A helical minibinder against bacterial ClpS

Target, the ATP-dependent Clp protease adapter protein ClpS: MSKEQTGRESGIGLAERKHLSPPRKYGVFLLNDDYTTMDFVVGVLTEIFLLAEEKAHAIMLLVHHEGKGLCGVYSRDVAQSKQQKVLDRARQEGHPLQCILEEM

Starting binder, 74 residues: QFVVDPGMSRRERRRLLREIRRVIARETAAAARELERGFEALSPEEKRERRRVYNRAGREIIRKYWDAIAELLQ

Modelled complex:
Amino acid sequence: MSKEQTGRESGIGLAERKHLSPPRKYGVFLLNDDYTTMDFVVGVLTEIFLLAEEKAHAIMLLVHHEGKGLCGVYSRDVAQSKQQKVLDRARQEGHPLQCILEEM
Amino acid sequence: QFVVDPGMSRRERRRLLREIRRVIARETAAAARELERGFEALSPEEKRERRRVYNRAGREIIRKYWDAIAELLQ
């Protein structure tokens, strides 16, 4: 097997790898409130977060009883996009649903 | 009432959770119909109050089964 080594850029590559830290991930959470309906929360979870219906119901129950439920973990840009979609849909339908991001 | 046996398989736990969901849906059905009755004609304030009443009813029903739900979700 010929792999010399080209130490193949190895020195240069190593010096440049400081920027290759693992990407930061963000959890997207829904928060409970007194006005957002259970069916709306399930719809958000299935349609925006693409969760199977059984998992969406489980998370809805956690939000409703525990106050907060994790919808998914994503890169920063995707998490922000999901958050904005949730907020836009909630306000269009008159729900004060809150959605926050937490670095994981 | 629902009893969660520690020896239940993953499949059995999923089946029991589905059954709890069906019971909750059945017990909230009357509250859901009352929420929806004439809803679109309500003022924003009336809509918020109808939703608050519905959510309170739902919370009480979920609380009734919460010990089993929490065990199944662990």
């Amino acid at each position: 097997m010929s792999k010399e080594q080209t130490g193949r850029e190895s020195g240069i590559g190593l010096a440049e790898r400081k920027h290759l830290s693992p990407p930061r991930k963000y959890g997207v959470f829904l928060l409970n409130d007194d006005y957002t309906t259970m069916d709306f929360v399930v719809g958000v979870l299935t349609e925006i977060f693409l969760l199977a219906e059984e998992k969406a119901h489980a998370i809805m129950l956690l939000v409703h009883h525990e106050g907060k439920g994790l919808c998914g973990v994503y890169s920063r840009d995707v998490a922000q996009s999901k958050q904005q979609k949730v907020l836009d849909r909630a306000r269009q339908e008159g729900h004060p649903l809150q959605c926050i991001l937490e670095e994981m | 009432q629902f009893v969660v046996d520690p020896g239940m398989s993953r499949r059995e736990r999923r089946r029991l959770l589905r059954e709890i969901r069906r019971v909750i849906a059945r017990e909230t059905a009357a509250a859901a119909r009352e929420l929806e009755r004439g809803f679109e004609a309500l003022s924003p304030e009336e809509k918020r109050e109808r939703r608050r009443v519905y959510n309170r009813a739902g919370r009480e029903i979920i609380r009734k089964y919460w010990d089993a739900i929490a065990e199944l979700l662990q």

The site on ClpS combined loop residues around D34, Y35 and H95 with a helical face running from E54 to E66. The binder's second helix spanned both regions, while its first met target E54 and H57. All structures and binding effects were computed rather than measured.

1. The first design combined R18S, R21F, R52P and Y54F. Binder R18 had formed a salt bridge with target E54, R21 had hydrogen-bonded to H57, R52 had touched Y35, and Y54 had met T37 and M38. As a result of the swaps, much predicted affinity was lost. No reliable pose emerged; proline may have disrupted the second helix.

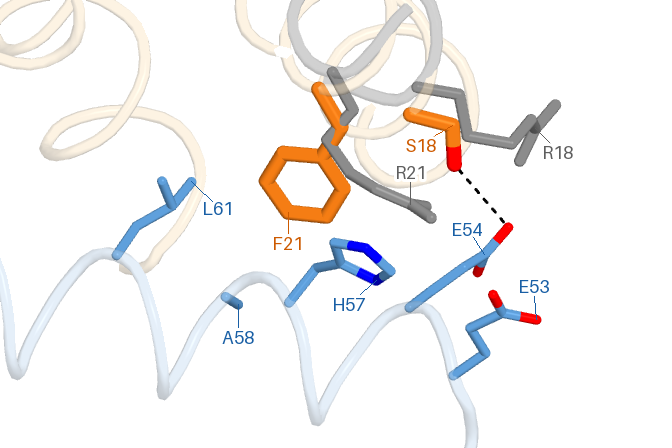
R21F and R18S near target E54 and H57, with old side chains gray, new ones orange and target residues blue. Throughout, dashed lines are the polar contacts of just the one model drawn; the text counts only contacts that most of the models share.

2. L17F replaced a first-helix leucine that had no steady target contact. The change helped predicted binding, and this became the working design. F17 lay against target E54, A58 and L61, suggesting that the larger ring reached surface that leucine covered poorly.

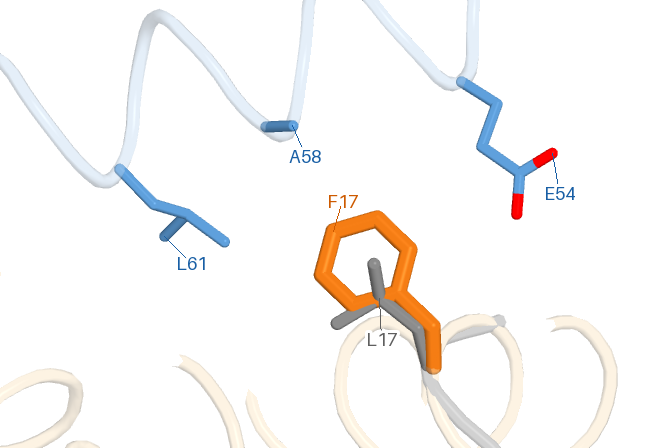
L17F beside target E54, A58 and L61.

3. F17L, R21L, R51F and N55R came together. F17 and R21 had met the target's helical face, R51 had hydrogen-bonded to its backbone at E93 and G94, and N55 had done so at D34 and T36. Versus the working design, this was predicted to be a far weaker binder. Its placement was uncertain, perhaps because those loop hydrogen bonds were disturbed.

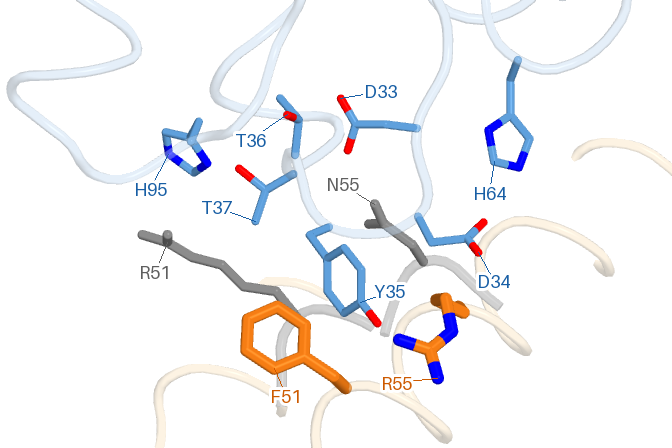
N55R and R51F near target D34, Y35, T36 and H95.

4. G58E and R63L changed second-helix residues that had grazed target M38 and H65, respectively. According to the model, the pair likely diminished binding greatly. No dependable structure resulted, but glutamate may have crowded a spot where glycine allowed close approach.

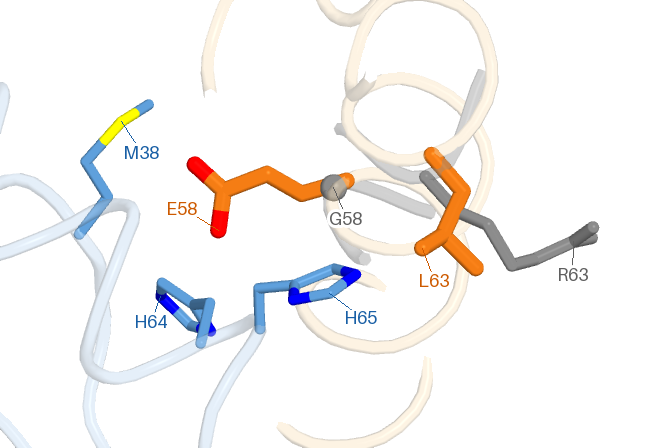
G58E and R63L near target M38, H64 and H65.

5. R21K and G58Y replaced the arginine bonded to target H57 and the glycine beside M38. The model said they greatly weakened the interface. K21 touched H57 without the hydrogen bond, and Y58 met target M38, M60, L61 and H64. Binder R59 traded its D34 salt bridge for a bond to the H64 backbone, while packing on target T37 and H95 diminished. The bulky tyrosine may have shifted the helix.

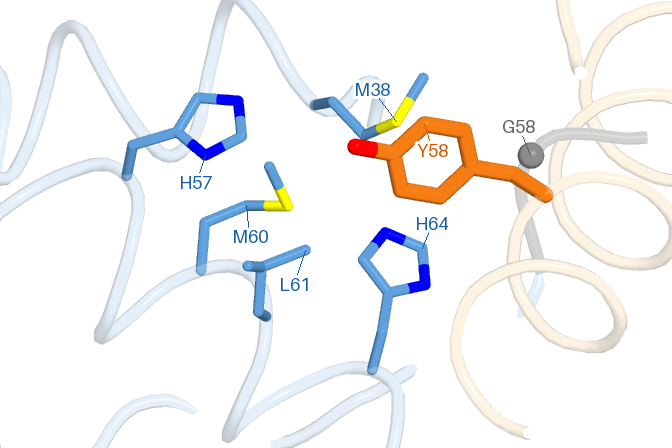
G58Y among target M38, M60, L61 and H64.

6. Y54F and L73K altered residues resting on target T37 and M38, and on A58 and L62, respectively. After these swaps, the binder showed a large loss in predicted affinity. There was no trustworthy pose; placing a charge against a nonpolar patch or removing the tyrosine hydroxyl could have been responsible.

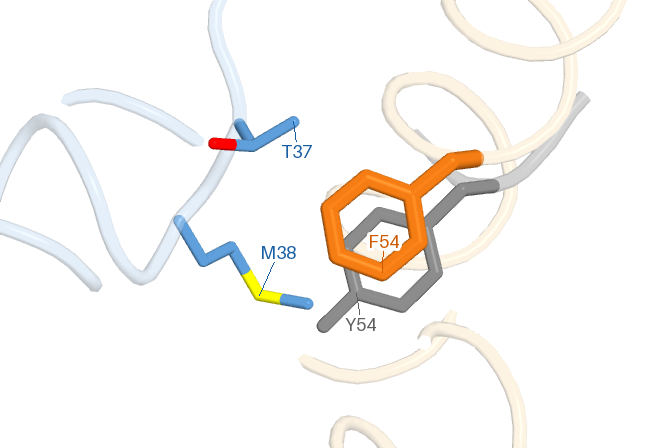
Y54F laid onto the earlier pose, beside target T37 and M38.

7. R14L and R59P replaced one arginine lying against target E54 and another salt-bridged to D34. As a result, computed affinity fell sharply. The binder could not be placed reliably. Proline probably strained the helix as well as removing the charge.

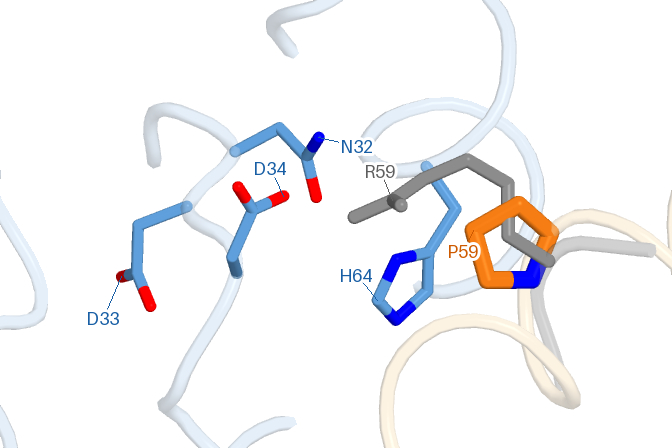
R59P near target D34 and H64.

8. R59A and W66Y changed the partner of target D34 and a tryptophan covering L61, L62, H65 and E66. The change badly hurt predicted binding. The pose was unresolved, but alanine could not form the salt bridge, and tyrosine may have covered too little surface.

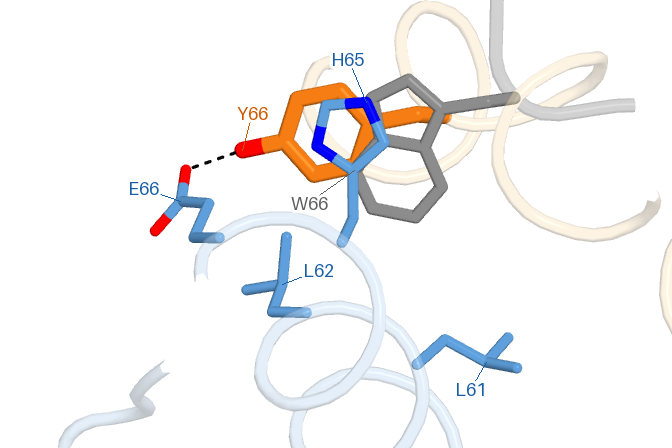
W66Y beside target L61, L62, H65 and E66.

9. R21V and A32K lay in the first helix, where R21 had bonded to target H57 and A32 had no lasting contact. This variant was predicted to be the stronger binder and became the working design. V21 still touched H57, and K32 formed a salt bridge with target D39. Binder R18 also gained a salt bridge to E54, and W66 a hydrogen bond to E66. Better charge pairing plausibly contributed, though neither swap was tested alone.

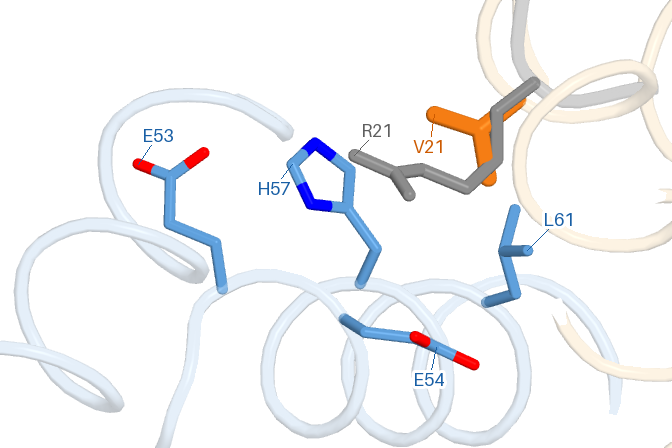
R21V near target E54, H57 and L61.

10. I62R replaced a second-helix residue nestled against target L61 and H64. By the model's account, this single swap likely diminished binding severely. No convincing pose was found. A long, charged side chain probably fitted poorly where a compact hydrophobic one had packed.

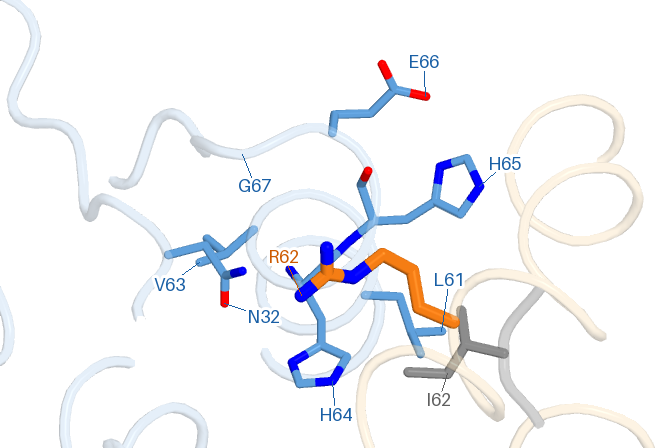
I62R laid onto the earlier pose, near target L61, H64 and H65.

11. V23A, R51Y, R52H and I61A came next. V23 and I61 had no regular partners; both arginines had touched target Y35, with R51 also reaching T37, E93, G94 and H95. The model said the set strengthened the interface, and it became the working design. Y51 kept those contacts except the G94 bond, while H52 added a hydrogen bond to the target's D34 backbone as N55 lost its own. Binder I24 and T28 now met M38, and Y54 bonded to D39. The swaps may together have seated both helices better.

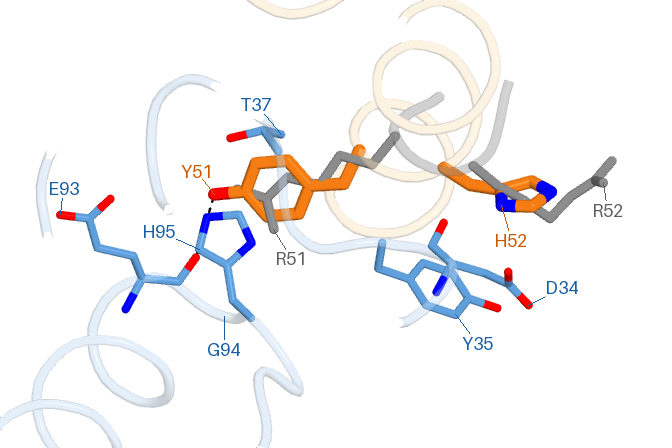
R51Y and R52H near target D34, Y35, E93 and H95.

12. I24S, K32R, Y51N and H52Y changed residues whose target partners included M38, D39, H95 and D34, respectively. Afterward, the binder showed a steep drop in modelled affinity. R32 kept the salt bridge and both N51 and Y52 touched target Y35, but S24 left M38 and N51 no longer reached E93 or H95. The smaller polar side chains probably gave up useful packing.

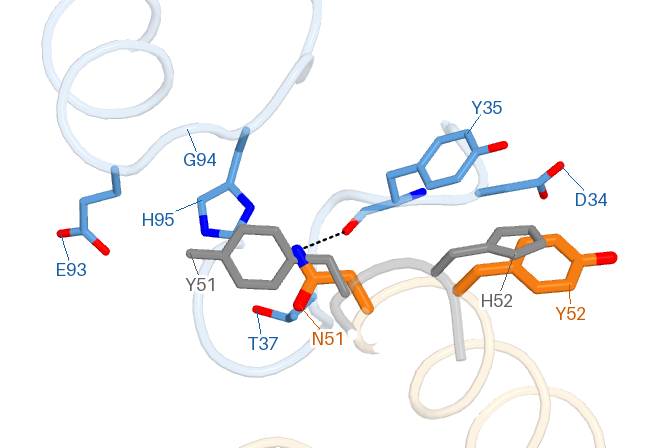
Y51N and H52Y near target D34, Y35, T37 and H95.

13. K32N replaced the lysine paired with target D39. As a result, some predicted affinity was lost. N32 only brushed D39, and binder Y54 lost its contacts with M38 and D39. This suggested that lysine's charge and reach mattered here.

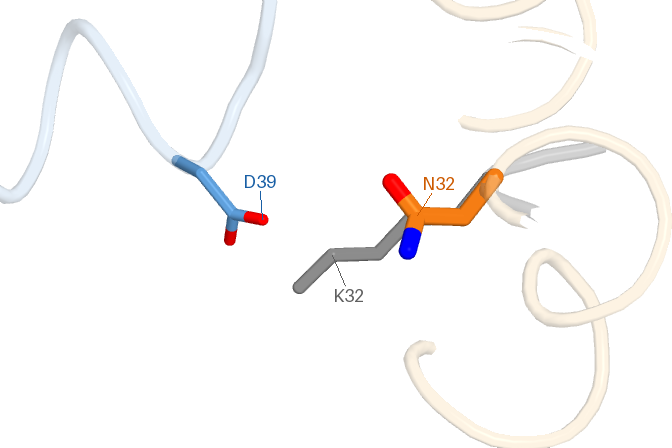
K32N beside target D39.

14. F17L and H52R restored two starting residues. F17 had covered target E54, H57, A58 and L61, and H52 had met D34 and Y35. The change was roughly neutral for predicted binding and was not kept. L17 merely skimmed A58 and L61, and R52 retained only Y35. These reduced contacts did not explain the tie.

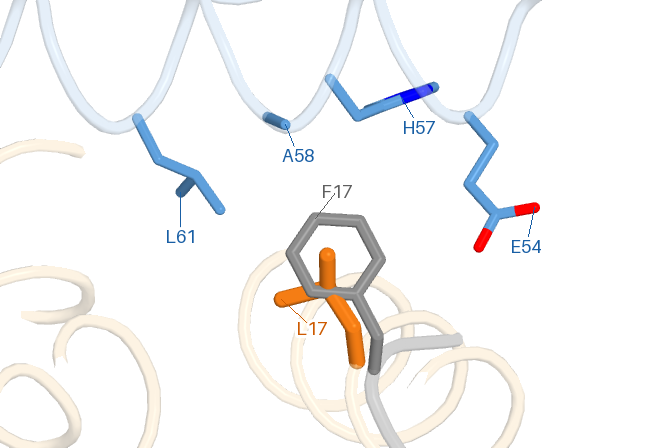
F17L beside target E54, H57, A58 and L61.

15. F17L and T28W replaced that same ring and a threonine touching target M38. Versus the working design, this was expected to be a much weaker binder. No clear pose emerged. Since F17L had been tolerated alongside H52R, crowding by tryptophan seemed the likelier cause.

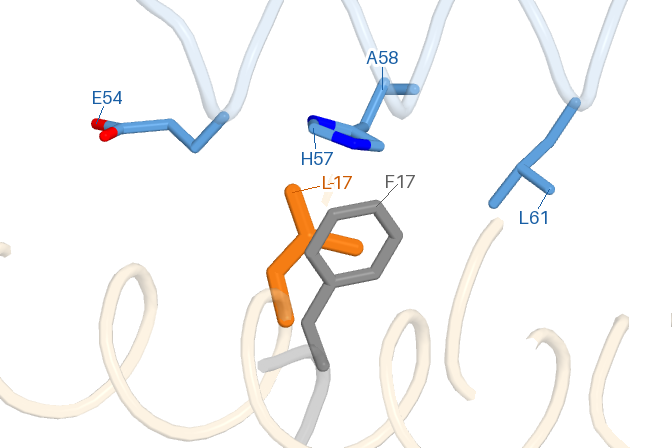
F17L with target E54, H57, A58 and L61.

16. R18N, I24F, Y51W and I69V altered partners of target E54, M38, Y35 and L61, respectively. From the model, they likely reduced binding greatly. Without a credible pose, the lost charge, larger rings and shorter valine all remained possible causes.

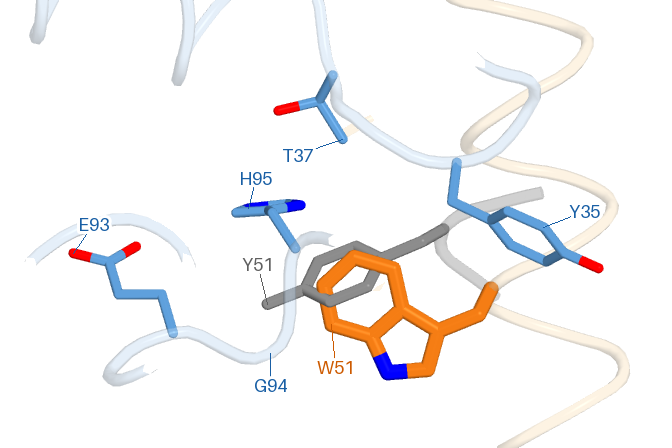
Y51W laid onto the earlier pose, near target Y35, T37 and H95.

17. R14G, I24Q, R59F and I62L replaced arginines salt-bridged to target E54 and D34, and isoleucines against M38 and against L61, H64 and H65. The model said they weakened the interface greatly. F59 met target M38, M60 and H64, but both bridges vanished, Q24 scarcely reached M38, and L62 kept only L61. The new aromatic packing apparently could not offset those losses.

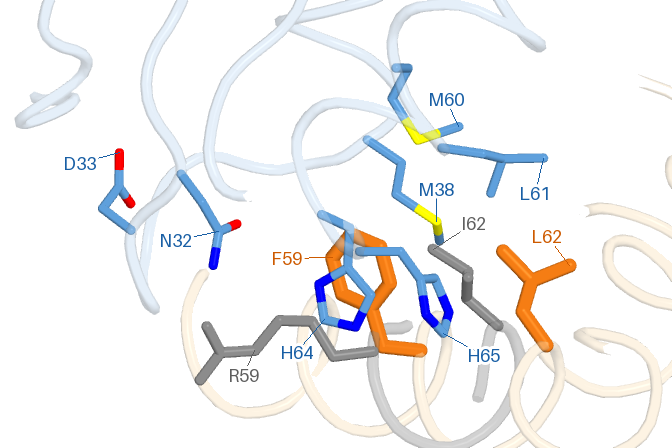
R59F and I62L near target M38, M60, L61 and H64.

The best was design 11, predicted to bind far better than the start and carrying L17F, R21V, V23A, A32K, R51Y, R52H and I61A: QFVVDPGMSRRERRRLFREIVRAIARETAAAKRELERGFEALSPEEKRERYHVYNRAGREAIRKYWDAIAELLQ

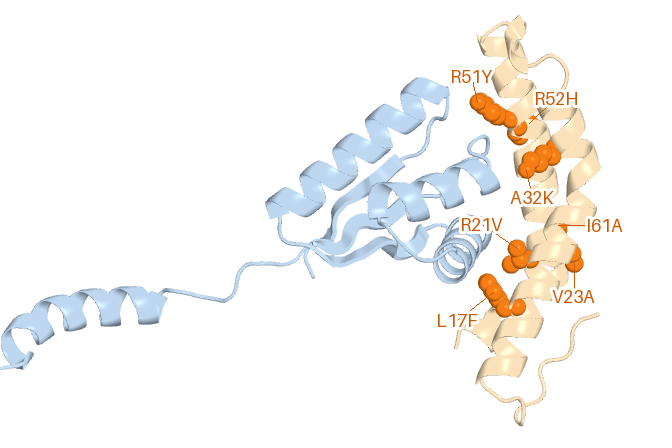
The final complex, with the target pale blue, the binder pale orange and side chains changed from the start shown as orange spheres.

The predictions favored hydrophobic packing bordered by positive charge. On the target's helical face, that meant binder F17, I62, W66, I69 and L73 around A58, L61 and L62, although leucine could serve at 17 alongside R52. Binder I24 and T28 covered target M38. Long basic side chains met the target's acids: R14 and R18 at E54, K32 at D39, and R59 at D34. Around the loops, the favored residues both packed and hydrogen-bonded, as binder Y51, H52, Y54 and N55 did.

Single swaps gave the clearest support for a ring at binder position 17, lysine over asparagine at 32, and isoleucine over arginine at 62. Combined swaps argued less directly against helical prolines, large residues at 28 or 58, a charge at 73, and removal of the salt bridges.